Side-chain swaps in a minibinder against an L7ae-like protein

The target is a 50S ribosomal protein L7ae-like protein from Eubacteriales, or possibly one domain of it.

Target sequence: MNNKFFQFLGLTKKAGKLIEGYNQCEDALSHGRGTLIILSEESAVNTKDKFKRLSIKNVIPLIEGVSNETLGKCLGRPEINVLCVNDKKMTNKLLSLWNEMNESVENTESTESIESVESVESKENNE

Starting binder, a helical protein of 88 residues: MTYIERISEAAKNNDYLEAINQILKLLAMLLEKLKKEPAEKVLKDLKKELKEIDKIAKKYPKMASLIESIAKVHGDELLKEIKKKMAQ

Predicted starting complex, target first:
Amino acid sequence: MNNKFFQFLGLTKKAGKLIEGYNQCEDALSHGRGTLIILSEESAVNTKDKFKRLSIKNVIPLIEGVSNETLGKCLGRPEINVLCVNDKKMTNKLLSLWNEMNESVENTESTESIESVESVESKENNE
Amino acid sequence: MTYIERISEAAKNNDYLEAINQILKLLAMLLEKLKKEPAEKVLKDLKKELKEIDKIAKKYPKMASLIESIAKVHGDELLKEIKKKMAQ
Repeated sequence: MNNKFFQFLGLTKKAGKLIEGYNQCEDALSHGRGTLIILSEESAVNTKDKFKRLSIKNVIPLIEGVSNETLGKCLGRPEINVLCVNDKKMTNKLLSLWNEMNESVENTESTESIESVESVESKENNE
Repeated sequence: MTYIERISEAAKNNDYLEAINQILKLLAMLLEKLKKEPAEKVLKDLKKELKEIDKIAKKYPKMASLIESIAKVHGDELLKEIKKKMAQ
């Protein structure tokens, strides 16, 4: 499957704008570098908590939920848990593609089941 | 311009990074307020701002998924910090 988000993430690495790994990302962010944080689904809770605080402190977007194998594969690695992009234009493109990907992956069927509690009000259902 | 107005303008223009940056700046400002103001007041302010962010997400559905995700992740973190301070 050709996924534009992961293709562009690979291009970000080729451009030299991708910082890879927990320690490297933490160091970069503490020195005021970084424009996007990406965390794997498998990242430990305390890792997630740390980078979420850095996100707010440094005003840097953070996205999560991708498997560490999927992230690693597009970068020529078996897996990776923490990434940081250091380029504003590439970050804006990645966020746009992430939003598109989540719209199609989201598939609201399960969510709609939960929402059906409100079905009594069903939209102006006046037929 | 307020943060909410800047978030709304960015969402209107499909400027994803700017919308998120303004959301994060708003939340960082509330975190700073927690050092100086009663936690109950900051909690009320947070709830109000998240409600306004939700209205923007509904108005600009093309960006809604991203706005809601960012607001939830970081709003929940700030809520945890507020509740810790209220318990002191």

The site on the target includes a helix bearing Asp49, Lys52 and Ser55, a nonpolar loop from Val59 to Pro61, and a helix bearing Leu95, Trp98 and Asn99. The starting binder meets it with its second and fourth helices. All structures and binding outcomes here are computed rather than measured. Each mutant is made from, and compared with, the best design so far.

The first mutant puts valine in place of His74 and aspartate in place of Glu77, both in the binder's fourth helix. The histidine hydrogen-bonds to target Ser55, and the glutamate lies near the like charge of target Asp49. The pair is predicted to diminish binding. No reliable pose emerges, but valine cannot make that hydrogen bond, and aspartate keeps the negative charge.

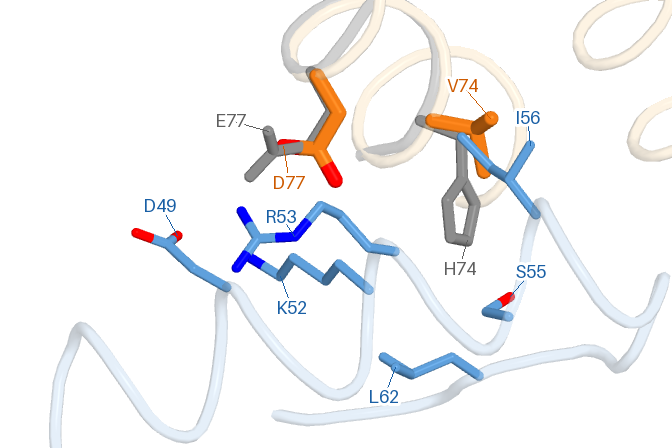
Val74 and Asp77 overlaid on the earlier pose near target Asp49 and Ser55, with old side chains gray, new ones orange and target residues blue. In every panel, a dashed line is a polar contact in that particular model; some don't hold up in repeat predictions, and the text doesn't count them.

Next come arginine in place of Lys25, which rests on target Val59 from the second helix, and glutamate in place of binder Pro61, which grazes target Glu103. Predicted binding is about the same, and neither swap is kept. Arginine preserves the Val59 contact, while the glutamate finds no steady partner. New contacts elsewhere, including a salt bridge from binder Lys51 to target Glu118, bring no evident benefit.

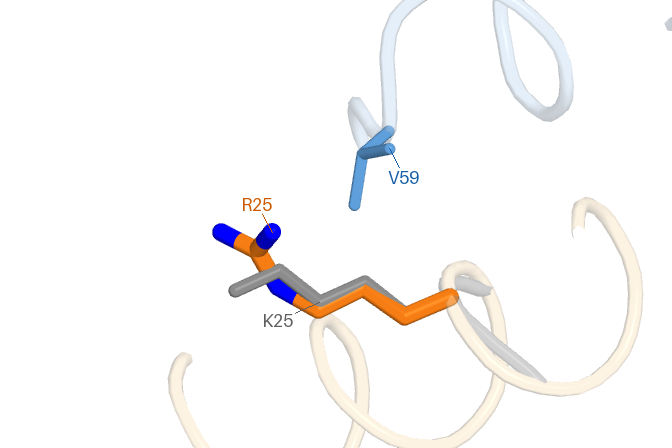
Arginine in place of Lys25 beside target Val59, with the old binder overlaid on the new pose.

Lysine in place of Val73, which lies against target Lys52, is paired with alanine in place of Glu77, the neighbor of target Asp49. The modelled interaction gets weaker. The binder's placement is uncertain, though a new positive charge beside Lys52 may outweigh any relief from removing the acid.

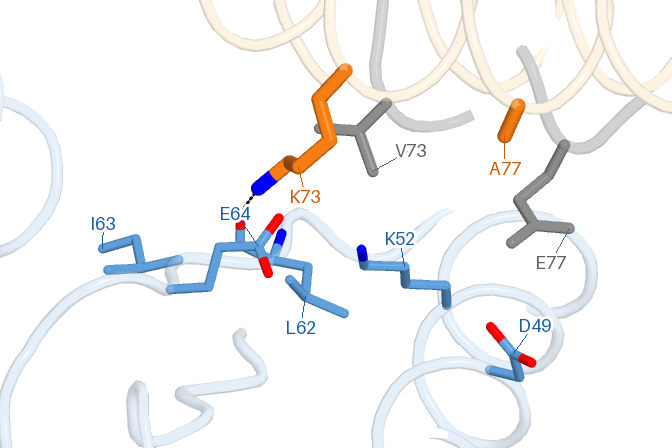
Lysine in place of Val73 and alanine in place of Glu77, with target Asp49, Lys52 and Glu64.

Another mutant has tyrosine in place of both Lys25 and Val73, which touch target Val59 and Lys52 respectively. The result is a predicted loss. There is no dependable pose to inspect, but either ring could be too bulky for its position.

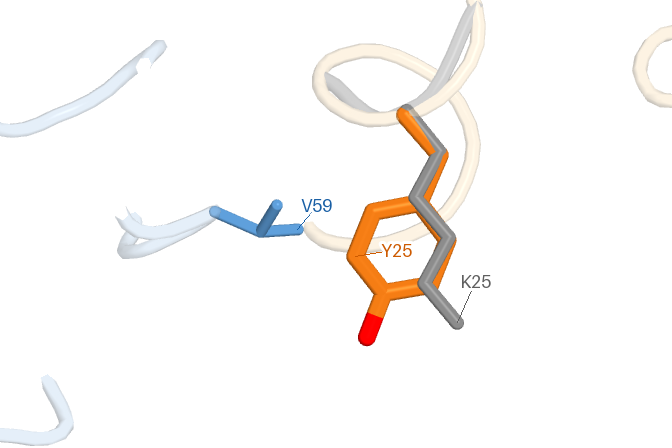
Tyrosine in place of Lys25, overlaid on the earlier pose beside target Val59.

Phenylalanine in place of Leu24 accompanies tyrosine in place of Lys62. The leucine nestles against the target's nonpolar loop, and the lysine shares a backbone hydrogen bond with target Asn99. This mutant is predicted to bind far more weakly. Its docking is unresolved; the loop may accommodate leucine better than a rigid ring, but either swap could be responsible.

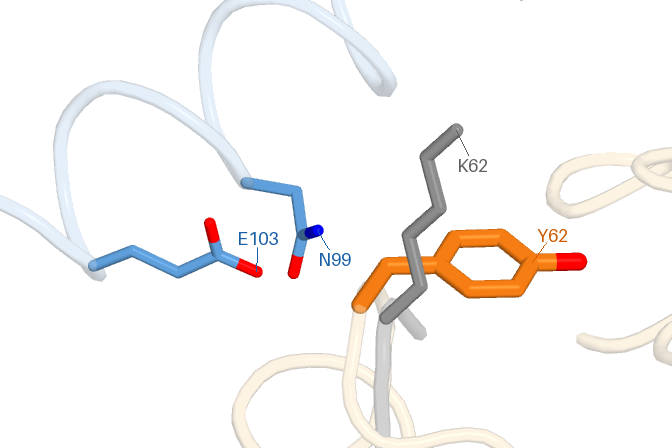
Tyrosine in place of Lys62, overlaid on the earlier pose near target Asn99 and Glu103.

Histidine in place of Tyr16, which contacts target Ser96 and Asn99, comes with valine in place of Ile70, which brushes target Leu62. The modelled interaction is essentially unchanged, so the starting design stays. Histidine keeps both contacts and adds target Leu95, valine has no steady contact, and binder Lys80 forms a salt bridge with target Asp49. Tyrosine itself seems dispensable here.

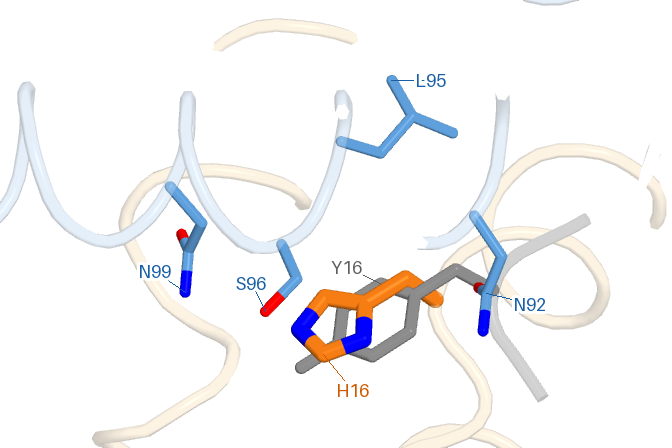
Histidine in place of Tyr16, with target Leu95, Ser96 and Asn99.

With glycine in place of Lys25 and aspartate in place of Glu77, the binder changes opposite target Val59 and Asp49. The combination is computed to be unfavorable. No clear binding geometry results. Glycine removes a packing side chain and may loosen the helix, while aspartate probably leaves the repulsion unrelieved.

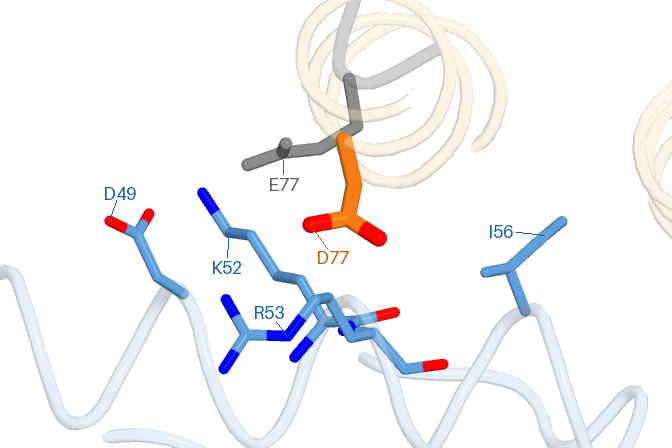
Aspartate in place of Glu77, with target Asp49, Lys52, Arg53 and Ile56.

The next mutant carries lysine in place of Ile20 and tyrosine in place of Ser65. The isoleucine sits against target Pro61 and Leu95, while the serine only skims target Asn99 and Asn102. A large predicted loss follows. The model cannot place the binder with confidence. Burying a charge among nonpolar groups is a plausible cause, although the tyrosine may contribute.

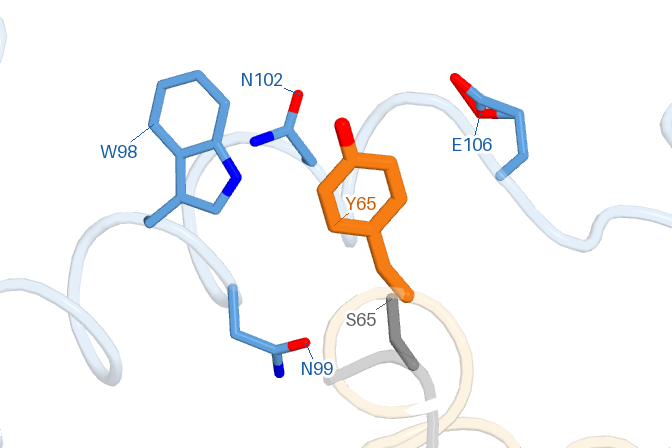
Tyrosine in place of Ser65, with target Trp98, Asn99 and Asn102.

Serine in place of Lys62 and lysine in place of Ile70 alter one residue with a backbone hydrogen bond to target Asn99 and another lightly touching target Leu62. Together they are predicted to diminish binding. Without a trustworthy pose, contacts offer no explanation, though lysine may be poorly suited to a spot beside leucine.

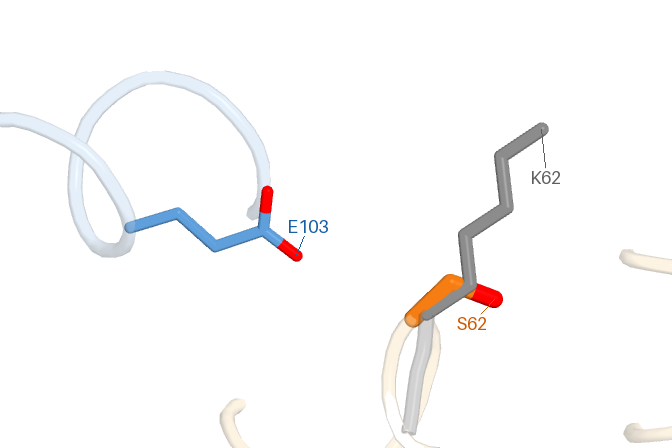
Serine in place of Lys62, overlaid on the earlier pose near target Glu103.

Lysine in place of Glu68, which has no steady target partner, is combined with phenylalanine in place of Glu77, the acid near target Asp49. The modelled interaction gets much stronger, and this becomes the best design so far. The ring lies against target Asp49, Lys52, Arg53 and Ile56, and binder Lys80 gains a salt bridge to Asp49. Phenylalanine probably trades repulsion for packing on isoleucine and the hydrocarbon stems of the charged residues. Binder Lys68 makes no steady contact, but its reversed charge could also help.

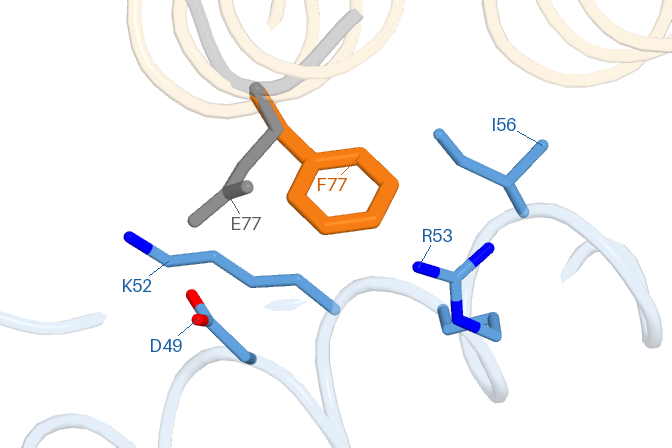
Phenylalanine in place of Glu77 among target Asp49, Lys52, Arg53 and Ile56, with the old binder overlaid on the new pose.

On that background come lysine in place of Tyr16 and glycine in place of Ala28. The tyrosine here touches target Leu95, Ser96 and Asn99 and has a backbone hydrogen bond with Asn92; the alanine just reaches target Ile56. The mutant is predicted to bind more tightly, and both swaps are carried forward. Lysine rests only on Ser96 and glycine remains marginal, so the contacts do not explain the gain.

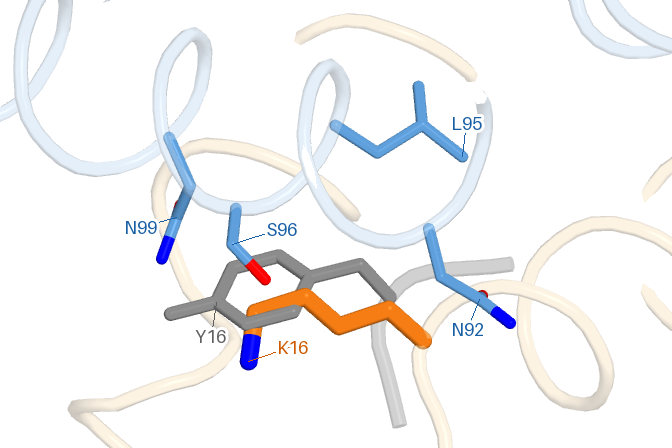
Lysine in place of Tyr16, with target Asn92, Leu95, Ser96 and Asn99.

Aspartate in place of Met63 is tried with methionine in place of Leu66. The old methionine grazes target Asn99, while the leucine contacts target Leu95 and Asn99. This pair is computed to be unfavorable. Binder Met66 keeps those contacts and adds target Trp98, but binder Ser65 loses its contact with target Asn102. The aspartate still only grazes Asn99 and may make the binder's helix less stable.

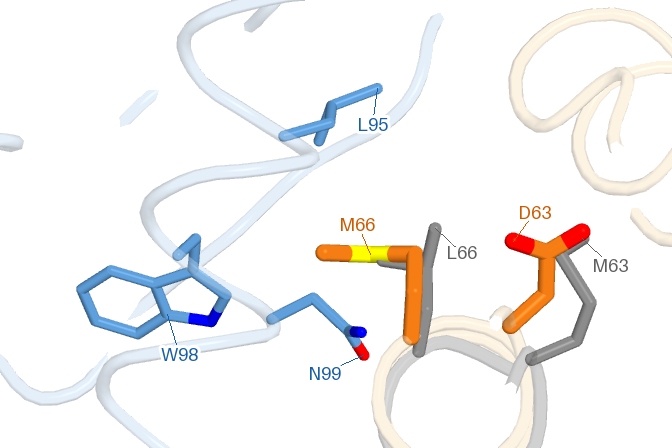
Methionine in place of Leu66 and aspartate in place of Met63, with target Leu95, Trp98 and Asn99.

Glycine in place of Leu24, which now covers target Val59 and Ile60, joins histidine in place of Lys83, which lacks a steady contact. The modelled interaction gets far weaker, and no convincing pose remains. Lost nonpolar packing is the likely reason. Taken with the earlier phenylalanine mutant, this suggests that the loop prefers a side chain of about leucine's size and shape.

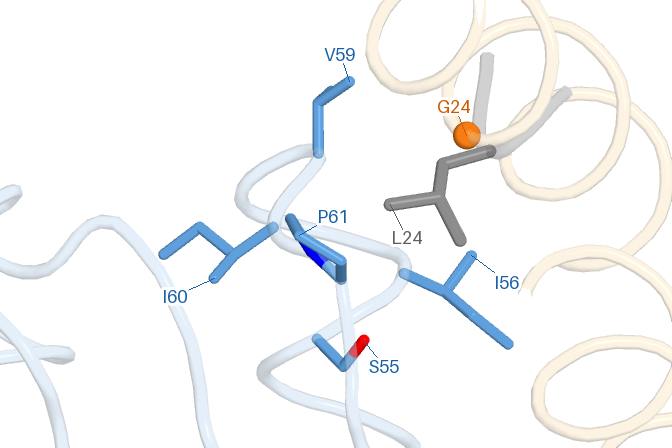
Glycine in place of Leu24, with target Val59, Ile60 and Pro61.

Another mutant puts lysine in place of Leu17, which contacts target Pro61 and Asn92, and leucine in place of His74, which hydrogen-bonds to target Ser55 and touches Ile56. The predicted loss is large. Binder Leu74 meets target Lys52, Ser55 and Ile56 without the hydrogen bond, and binder Lys17 scarcely reaches Asn92. The pose shifts, with binder Lys16, Ile20 and Asn21 losing contacts, which suggests that one or both original residues hold the helices in register.

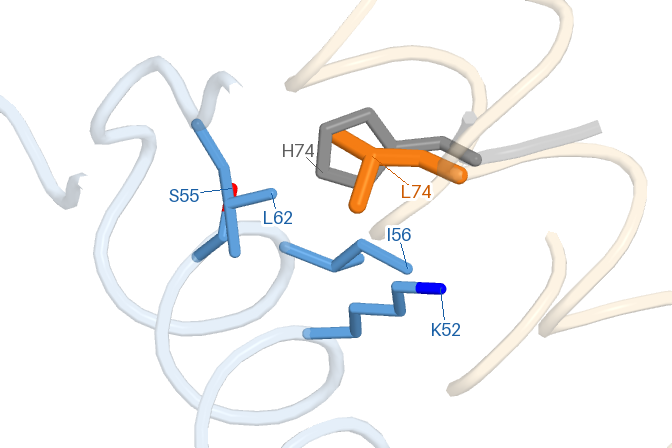
Leucine in place of His74, with target Lys52, Ser55 and Ile56.

Phenylalanine in place of Ser65, which touches target Asn102, comes with isoleucine in place of Val73, which touches target Lys52 and Glu64. The swaps are predicted to boost binding, and both enter the best design so far. The old contacts persist, while the ring adds target Trp98 and isoleucine adds target Leu62. Both plausibly extend nonpolar packing, though their shares cannot be separated.

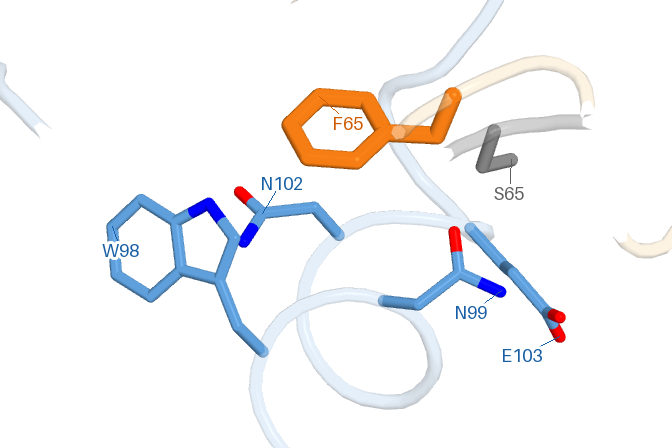
Phenylalanine in place of Ser65, with target Trp98 and Asn102.

Methionine in place of Leu66 returns, now with tyrosine in place of Leu79. The first leucine contacts target Leu95 and Asn99, the second target Val117 and Val120. Predicted binding holds about level, and neither swap is kept. Methionine exchanges Leu95 for target Trp98 and loses a backbone hydrogen bond with Asn99, while tyrosine moves to target Glu121. Contacts gained and lost appear to balance.

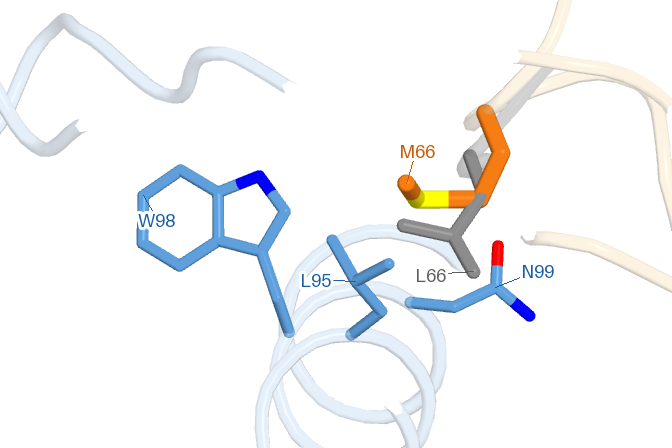
Methionine in place of Leu66, with target Leu95, Trp98 and Asn99.

The best design overall carries Lys16, Gly28, Phe65, Lys68, Ile73 and Phe77. It is predicted to bind far more tightly than the start, with a confidently modelled interface.

Final sequence: MTYIERISEAAKNNDKLEAINQILKLLGMLLEKLKKEPAEKVLKDLKKELKEIDKIAKKYPKMAFLIKSIAKIHGDFLLKEIKKKMAQ

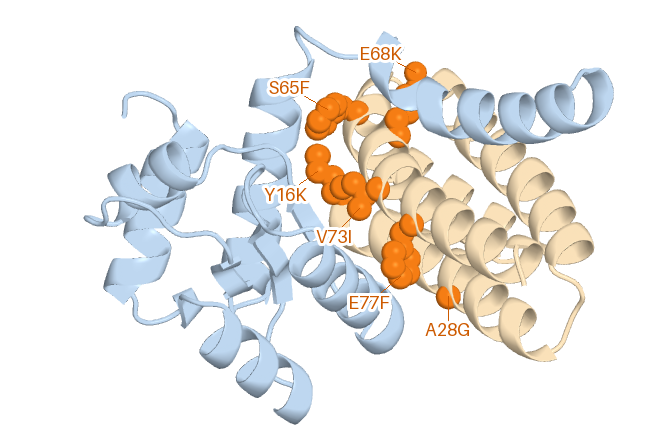
The whole final complex, with the target pale blue, the binder pale orange and side chains that differ from the start as orange spheres.

The predictions favor aliphatic side chains at binder positions 17, 20 and 24, covering the target's nonpolar loop and Leu95. On the fourth helix they favor phenylalanine at 77 against the target helix from Asp49 to Ile56, histidine at 74 bonding to target Ser55, isoleucine at 73 reaching target Leu62, and phenylalanine at 65 on target Trp98, with leucine at 66 alongside. Salt bridges border this core, joining binder Lys80, Glu81, Lys47 and Lys51 to target Asp49, Arg53, Glu121 and Glu118 respectively. Binder position 16 tolerates varied side chains.

The predictions argue against an acid at binder position 77 or 63, lysine at 17, 20, 70 or 73, glycine or phenylalanine at 24, and a nonpolar replacement at 74. Because the swaps all come in pairs, each of these single-position preferences remains an inference.